# Substitutions in a nanobody against a biotinyl-binding domain

The target is the biotinyl-binding domain of mitochondrial methylcrotonoyl-CoA carboxylase subunit alpha from Arabidopsis thaliana.

Target sequence: SETSSHPPGTIVAPMAGLVVKVLVENEAKVDQGQPILVLEAMKMEHVVKAPSSGSIQDLKVKAGQQVSDGSALFRIK

Starting nanobody, numbered sequentially along the chain: QVQLVESGGGLVQAGGSLRLSCAASGFTLSDYNNAWFRRAPGKEREFVAAIYPSYPEPFYTDSVKGRFTISRDHAKNTVSLQMNSLRPEDTAVYYCATQDKSGRFRYWGQGTRVTVSA

Modelled complex:
């Protein structure tokens, strides 16, 4: 089977959508379940949350940006 | 000078309700993002609920949607968490926190303990 092309700990978009708000900065320390950013798809908001405690890395998306299903959003190390 | 103080915790039977309150002093709470977190014994601290002045809808972790309601009272400079239909897994110390507009949590309360008995 095909392996992921993303670094370990990468959090990907669960669907295509518009990034409406980014709630943290790169290198921020976060707790499990903490909202990191909000996507809007089809008039519904989806909150992308930290799956574990750690530091946010490689957060390159910003408000106003369109993302595809499976696009890398950030990594937690 | 700058403080967040949680109150309203206690012991309650499963199915019961509690209302937590977080009072801010030294700053205007409604200028910041306001959030509740909790830490159960032996577990990592986790997000519960948040309200953002720049965003019309509160955020909730999935396990509390429909049971918990975050609200704030501008006149009293407080944020509250109404917790209904409590379950033993809601047992935790609950923390109030504020987050500046860059996304950093700047102020944390000391926590209030909630124990839900079976």
């Amino acid at each position: 089977s095909e392996t992921s092309s993303h670094p370990p700990g990468t959090i990907v978009a669960p669907m295509a959508g518009l990034v409406v708000k980014v709630l943290v900065e790169n290198e921020a320390k976060v707790d499990q379940g903490q909202p990191i950013l909000v996507l809007e798809a089809m008039k519904m908001e989806h909150v992308v949350k930290a799956p574990s405690s750690g530091s946010i890395q490689d957060l390159k998306v910003k408000a106003g940006q369109q993302v595809s299903d499976g696009s890398a959003l950030f990594r937690i190390k | 000078q700058v403080q967040l103080v949680e109150s309203g915790g206690g012991l309650v039977q499963a199915g019961g309700s509690l209302r937590l309150s977080c009072a801010a002093s030294g700053f205007t709470l409604s200028d910041y993002n306001n959030a509740w977190f909790r830490r159960a014994p032996g577990k990592e601290r986790e997000f519960v609920a948040a309200i953002y002045p720049s965003y019309p809808e509160p955020f909730y972790t999935d396990s509390v949607k429909g049971r918990f309601t975050i609200s704030r009272d501008h006149a009293k400079n407080t944020v509250s968490l109404q917790m209904n239909s409590l379950r033993p897994e809601d047992t935790a110390v609950y923390y109030c926190a504020t987050q500046d507009k860059s996304g950093r949590f700047r102020y944390w309360g000391q926590g209030t303990r909630v124990t839900v008995s079976a």

All structures and binding effects here are computed estimates that have not been tested in the lab.

## Y52→I and Y55→K

Grafting Y52→I and Y55→K onto the nanobody's CDR2 loop leaves its predicted grip on the target as poor as before. Neither the starting design nor this mutant settles into a reliable pose, so there are no contacts to compare. The starting sequence remains the working design.

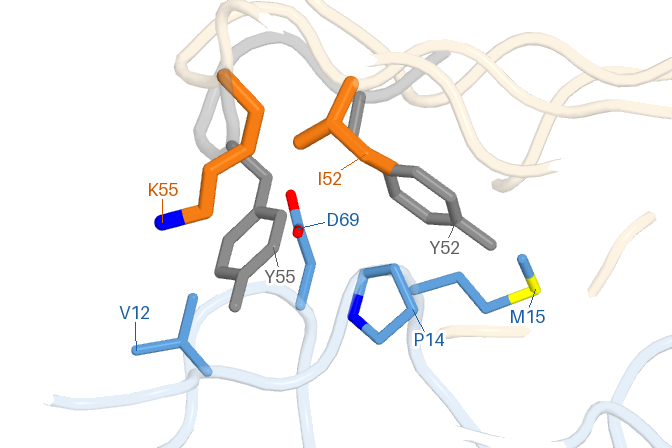
Y52→I and Y55→K with target V12, P14, M15 and D69, the old binder overlaid on the new pose (old side chains gray, new ones orange, target residues blue). Only one of the repeated predictions is pictured each time, with dashes for its possible hydrogen bonds; some don't hold up in repeat predictions, and the text doesn't count them.

## Y55→V and S102→Y

Against the working design, Y55→V in CDR2 with S102→Y in CDR3 is predicted to be equally poor. One loop loses an aromatic ring and the other gains one, but the binder's placement stays uncertain. Neither substitution is kept.

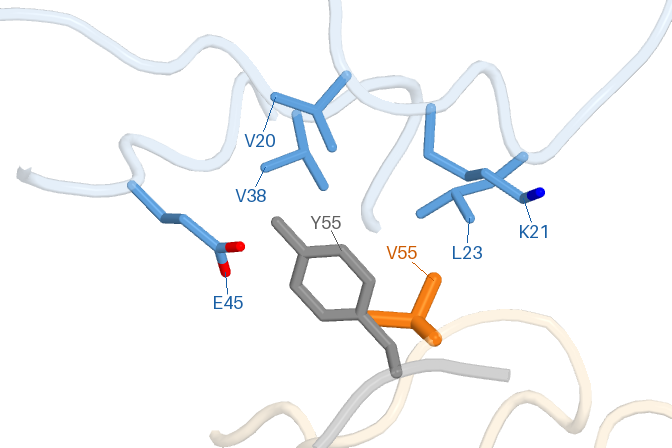
Y55→V with target V20, K21, L23, V38 and E45.

## E57→H and R104→F

With E57→H in CDR2 and R104→F in CDR3, predicted affinity stays just as low. Replacing these charged side chains with rings still yields no dependable complex, and the working design is unchanged.

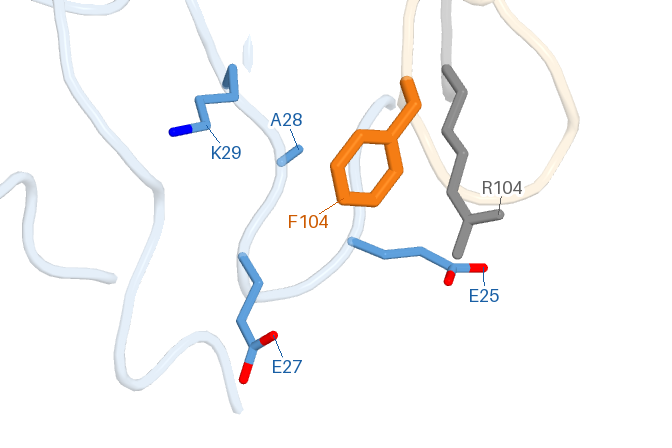
R104→F with target E25, E27, A28 and K29.

## Y55→H and E57→H

The predicted binding outlook for Y55→H with E57→H is positive. A defined pose appears, with binder H55 resting against target K21 and hydrogen bonding to target E45. Binder H57 makes no lasting contact.

It is tempting to credit H55, but removing the negative charge at binder position 57 could also help near an acidic residue such as target E45. This mutant cannot separate the two effects. It becomes the working design.

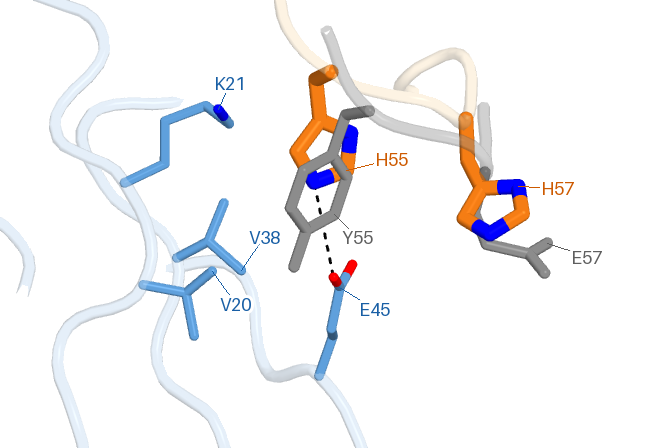
Y55→H and E57→H with target V20, K21, V38 and E45.

## Y52→V, S54→K and F59→V

For Y52→V, S54→K and F59→V, all in CDR2, the affinity forecast is a steep decline. In the working design, binder Y52 leans on target L23, F59 covers a hydrophobic patch of target L23, P35, V38 and V47, and the S54 backbone hydrogen bonds to target K21.

The mutant has no reliable pose and is dropped. Valines may be too small to cover the patch, and the new lysine may repel target K21, but neither effect is isolated.

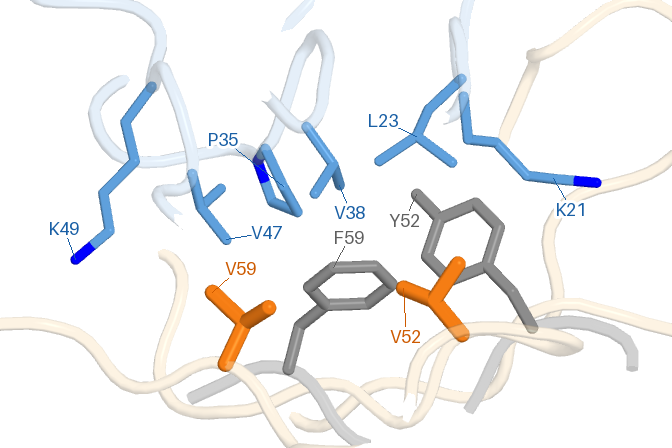
F59→V and Y52→V with target K21, L23, P35, V38, V47 and K49.

## L29→V, S54→T and H55→Y

Adding L29→V, S54→T and H55→Y leaves the modeled grip about the same. Binder position 29, in CDR1, has no steady contact either way. T54 hydrogen bonds to target K21, as the serine's backbone did, while Y55 keeps the bond to target E45 and shifts its packing from target K21 to V38. Binder R104 also picks up target A28.

The mutant is not kept, but it suggests that histidine is not essential at position 55.

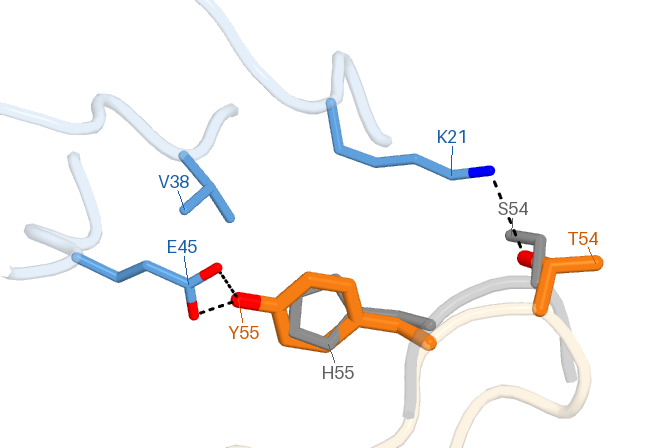
H55→Y and S54→T with target K21, V38 and E45.

## H55→N

Compared with the working design, H55→N is predicted to bind far more weakly. Histidine sits against target K21 and bonds to target E45, whereas with asparagine the whole pose becomes uncertain. Asparagine can also form hydrogen bonds, so it may instead lack the reach and packing surface of histidine or tyrosine. H55 stays.

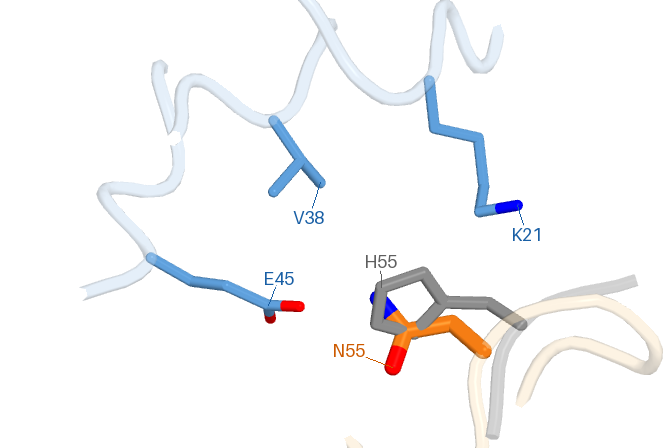
H55→N with target K21, V38 and E45.

## Y52→I, F59→Y and S102→K

With Y52→I, F59→Y and S102→K, affinity is expected to fall sharply. Binder S102 only grazes target E25, but Y52 and F59 both lie on the hydrophobic patch around target L23, and the mutant no longer docks convincingly. Losing the ring at 52 or burying a hydroxyl at 59 could be responsible, though the lysine cannot be ruled out. All three are discarded.

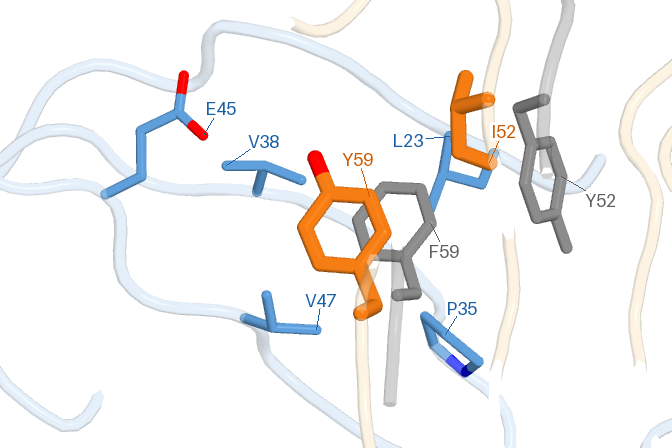
F59→Y and Y52→I with target L23, P35, V38, E45 and V47.

## S54→Q, Q99→Y and F105→W

The computed outlook for S54→Q, Q99→Y and F105→W is strongly positive. Binder Q54 retains the backbone hydrogen bond to target K21. In CDR3, Q99 only brushed target L23 and Q34, while Y99 packs against Q34. Binder F105 used to lie against that same glutamine, but W105 has no steady contact.

Binder R106 also gains a salt bridge to target D31, hinting that the larger rings reposition the loop. No single substitution can take the credit, and all three enter the working design.

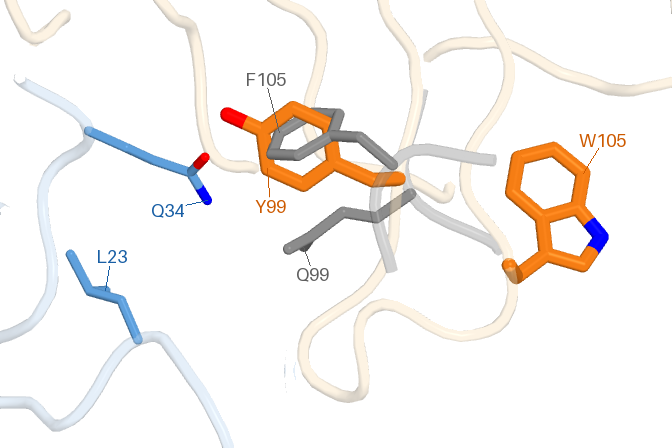
Q99→Y and F105→W with target L23 and Q34.

## Y52→E and R106→Q

The affinity forecast for Y52→E with R106→Q is a decline. Binder position 52 trades packing on target L23 for a salt bridge to target K21, while Q54 and H55 lose their hydrogen bonds to target K21 and E45. Binder Q106 still bonds to the backbone of target K29 but loses arginine's salt bridge to D31 and hydrogen bond to Q34.

The new salt bridge and some added packing on target D31 and E25 apparently cannot cover these losses. The working design stands.

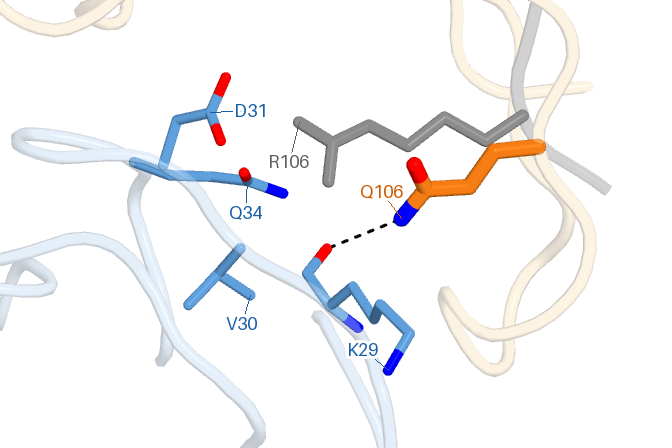
R106→Q with target K29, V30, D31 and Q34.

## H55→Y

Putting H55→Y alone into the working design leaves its predicted grip essentially unchanged. Tyrosine preserves the packing on target K21 and the hydrogen bond to E45, and also reaches target V38. Binder Q54 swaps its backbone bond to target K21 for packing. Either ring seems to suit this site, and H55 is retained.

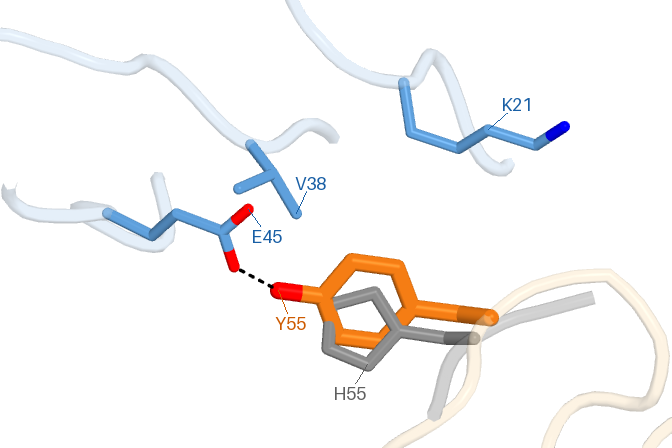
H55→Y with target K21, V38 and E45.

## H55→R

H55→R and the working design come out about equivalent in predicted binding. Arginine lies along target K21 and L23, but loses the bond to target E45 and puts a positive charge near the lysine's. Neighboring CDR2 residues lose some contacts, while binder R104 gains a salt bridge to target E27 and binder R45 meets target D31. The gains may offset the costs, and the substitution is not carried forward.

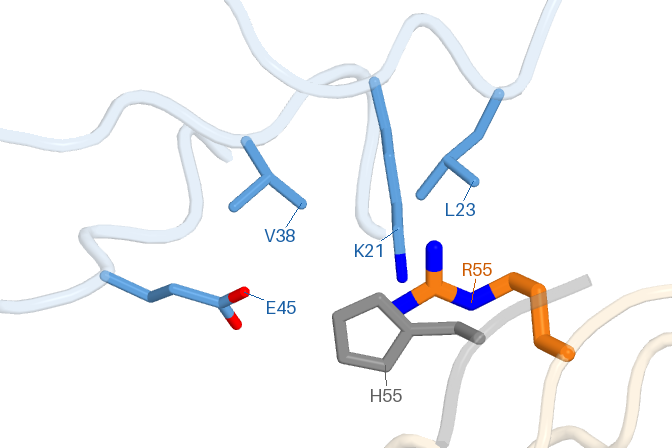
H55→R with target K21, L23, V38 and E45.

## H55→Y and Y99→D

When H55→Y is paired with Y99→D, modeled affinity drops steeply. Binder Y55 makes the same contacts as in the neutral H55→Y mutant, which points to position 99. Aspartate there loses tyrosine's packing on target Q34, and the salt bridge from binder R106 to target D31 disappears.

A small, negative side chain may support the loop poorly or compete for the arginine. The mutant is set aside.

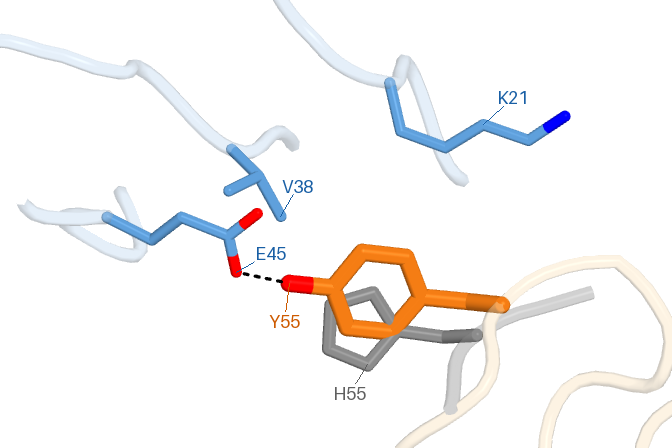
H55→Y with target K21, V38 and E45.

## K101→N

The predicted outlook for K101→N in CDR3 is neutral. Lysine stretches across target L23, V24 and E25 and hydrogen bonds to the backbone of target V22. Asparagine keeps only the L23 packing and an existing backbone-to-backbone bond with E25, so lysine's extra contacts appear to add little. The working design keeps K101.

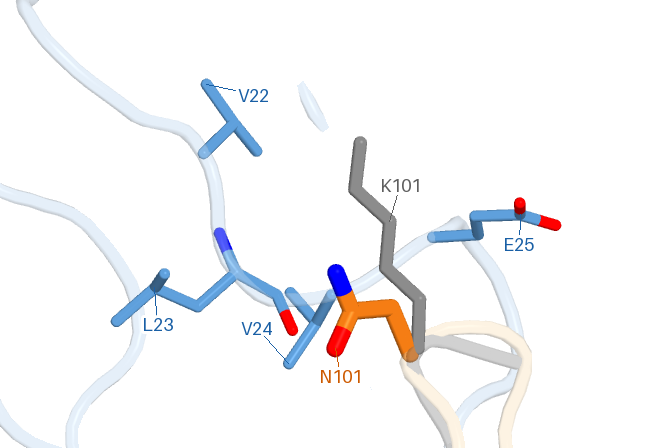
K101→N with target V22, L23, V24 and E25.

## F59→L, K101→N and S102→K

For F59→L, K101→N and S102→K, computed affinity shows no real departure from the working design. Binder L59 holds target P35 and V47 but lets go of L23 and V38, while binder H55 shifts from target K21 to V38 and Y52 reaches target P35. Those neighbors may compensate for the smaller side chain.

In CDR3, N101 keeps the backbone bond to target E25, and K102 rests against that glutamate. None of the three is adopted.

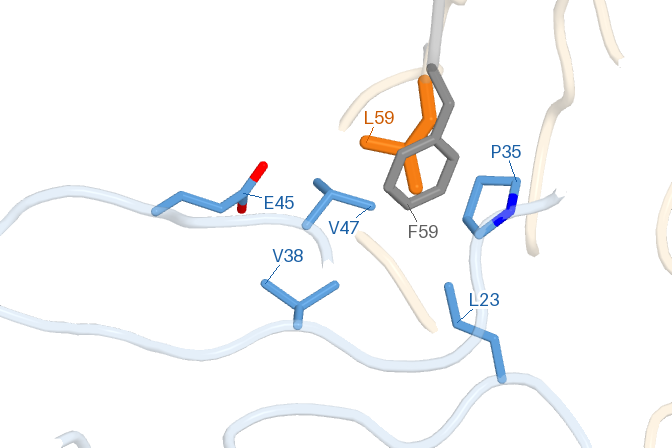
F59→L with target L23, P35, V38, E45 and V47.

## S102→N

Introducing S102→N leaves the expected grip much as it was. Serine only skims target E25, E27 and A28, whereas asparagine packs against E25 and hydrogen bonds to it through both backbone and side chain. The richer contacts bring no clear gain, perhaps because they replace similar bonds to water. S102 stays.

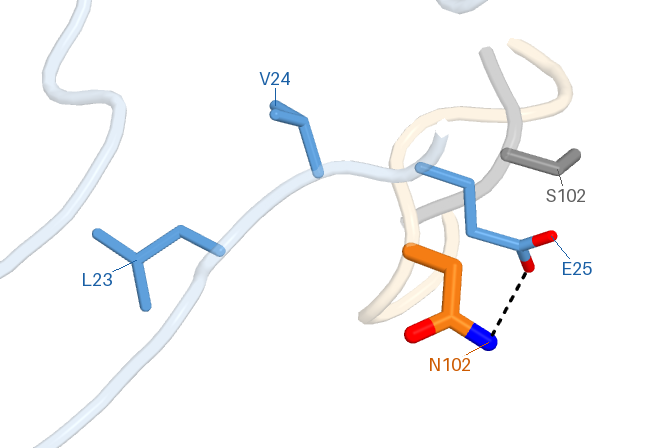
S102→N with target L23, V24 and E25.

## F59→L and S102→V

Set against the working design, F59→L with S102→V is predicted to be roughly equivalent. Binder L59 again holds target P35 and V47 as H55 moves from target K21 to V38, and binder H57 now bonds to target E45. V102 makes only glancing contact with target E25 and N26. Leucine seems an adequate hydrophobic stand-in, but the working design does not change.

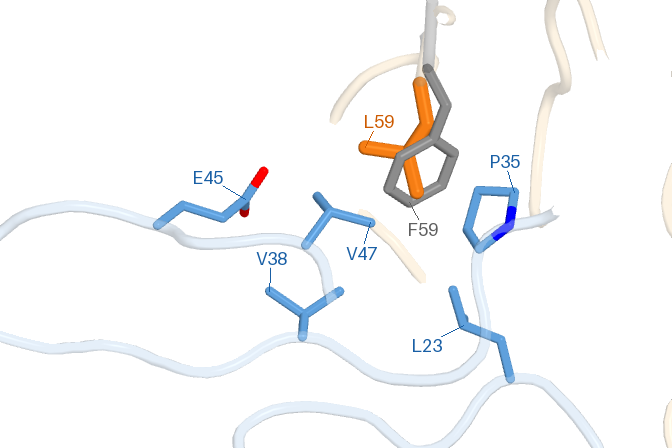
F59→L with target L23, P35, V38, E45 and V47.

## Y99→W

With Y99→W, affinity is predicted to increase. The contacts do not explain it: tryptophan touches target Q34 more lightly than tyrosine does, and binder H55 loses its hydrogen bond to target E45. The larger ring might brace CDR3 from within, though that is conjecture. This substitution is kept.

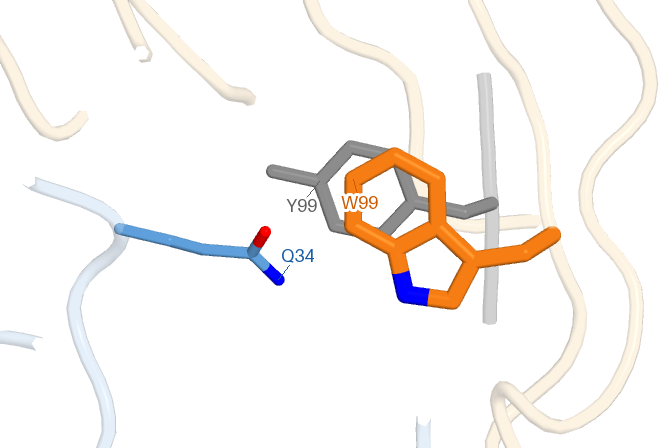
Y99→W with target Q34.

## The design with S54→Q, Y55→H, E57→H, Q99→W and F105→W

These five substitutions make up the best design overall, which has a confidently modeled interface and is predicted to bind far better than the start.

Final sequence: QVQLVESGGGLVQAGGSLRLSCAASGFTLSDYNNAWFRRAPGKEREFVAAIYPQHPHPFYTDSVKGRFTISRDHAKNTVSLQMNSLRPEDTAVYYCATWDKSGRWRYWGQGTRVTVSA

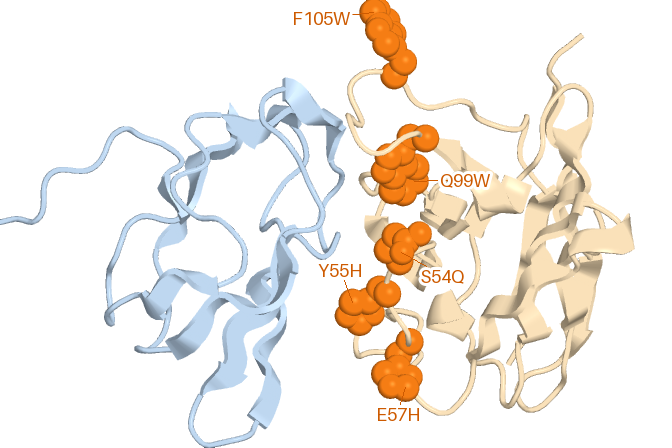
The whole final complex, with the target pale blue, the binder pale orange and side chains that differ from the start as orange spheres.

## What this target wants from a binder

The predictions favor hydrophobic cover for target L23, P35, V38 and V47, supplied by binder Y52 and F59. Leucine is tolerated at 59. No mutant replacing Y52 improves, and those changing both 52 and 59 lose the pose, although all carry other substitutions.

Beside target K21, binder position 55 appears to need a sizable side chain more than a bond to target E45. Histidine, tyrosine and arginine all serve in designs carrying H57, while asparagine does not.

In CDR3, the models favor a large aromatic at 99, with tryptophan the best tried and aspartate one to avoid. Binder R106 looks worth keeping, since both mutants that lose its salt bridge to target D31 fare worse, albeit with other changes. The substitutions at binder 101 and 102 offer no clear gain.

The framework also takes part, though it is never varied. Binder F37 and R45 meet target D31, binder F47 lies along target Q32 to P35, and binder D62 pairs with target K49. Overall, the predictions favor preserving this mix of aromatic packing and paired charges over simply adding contacts.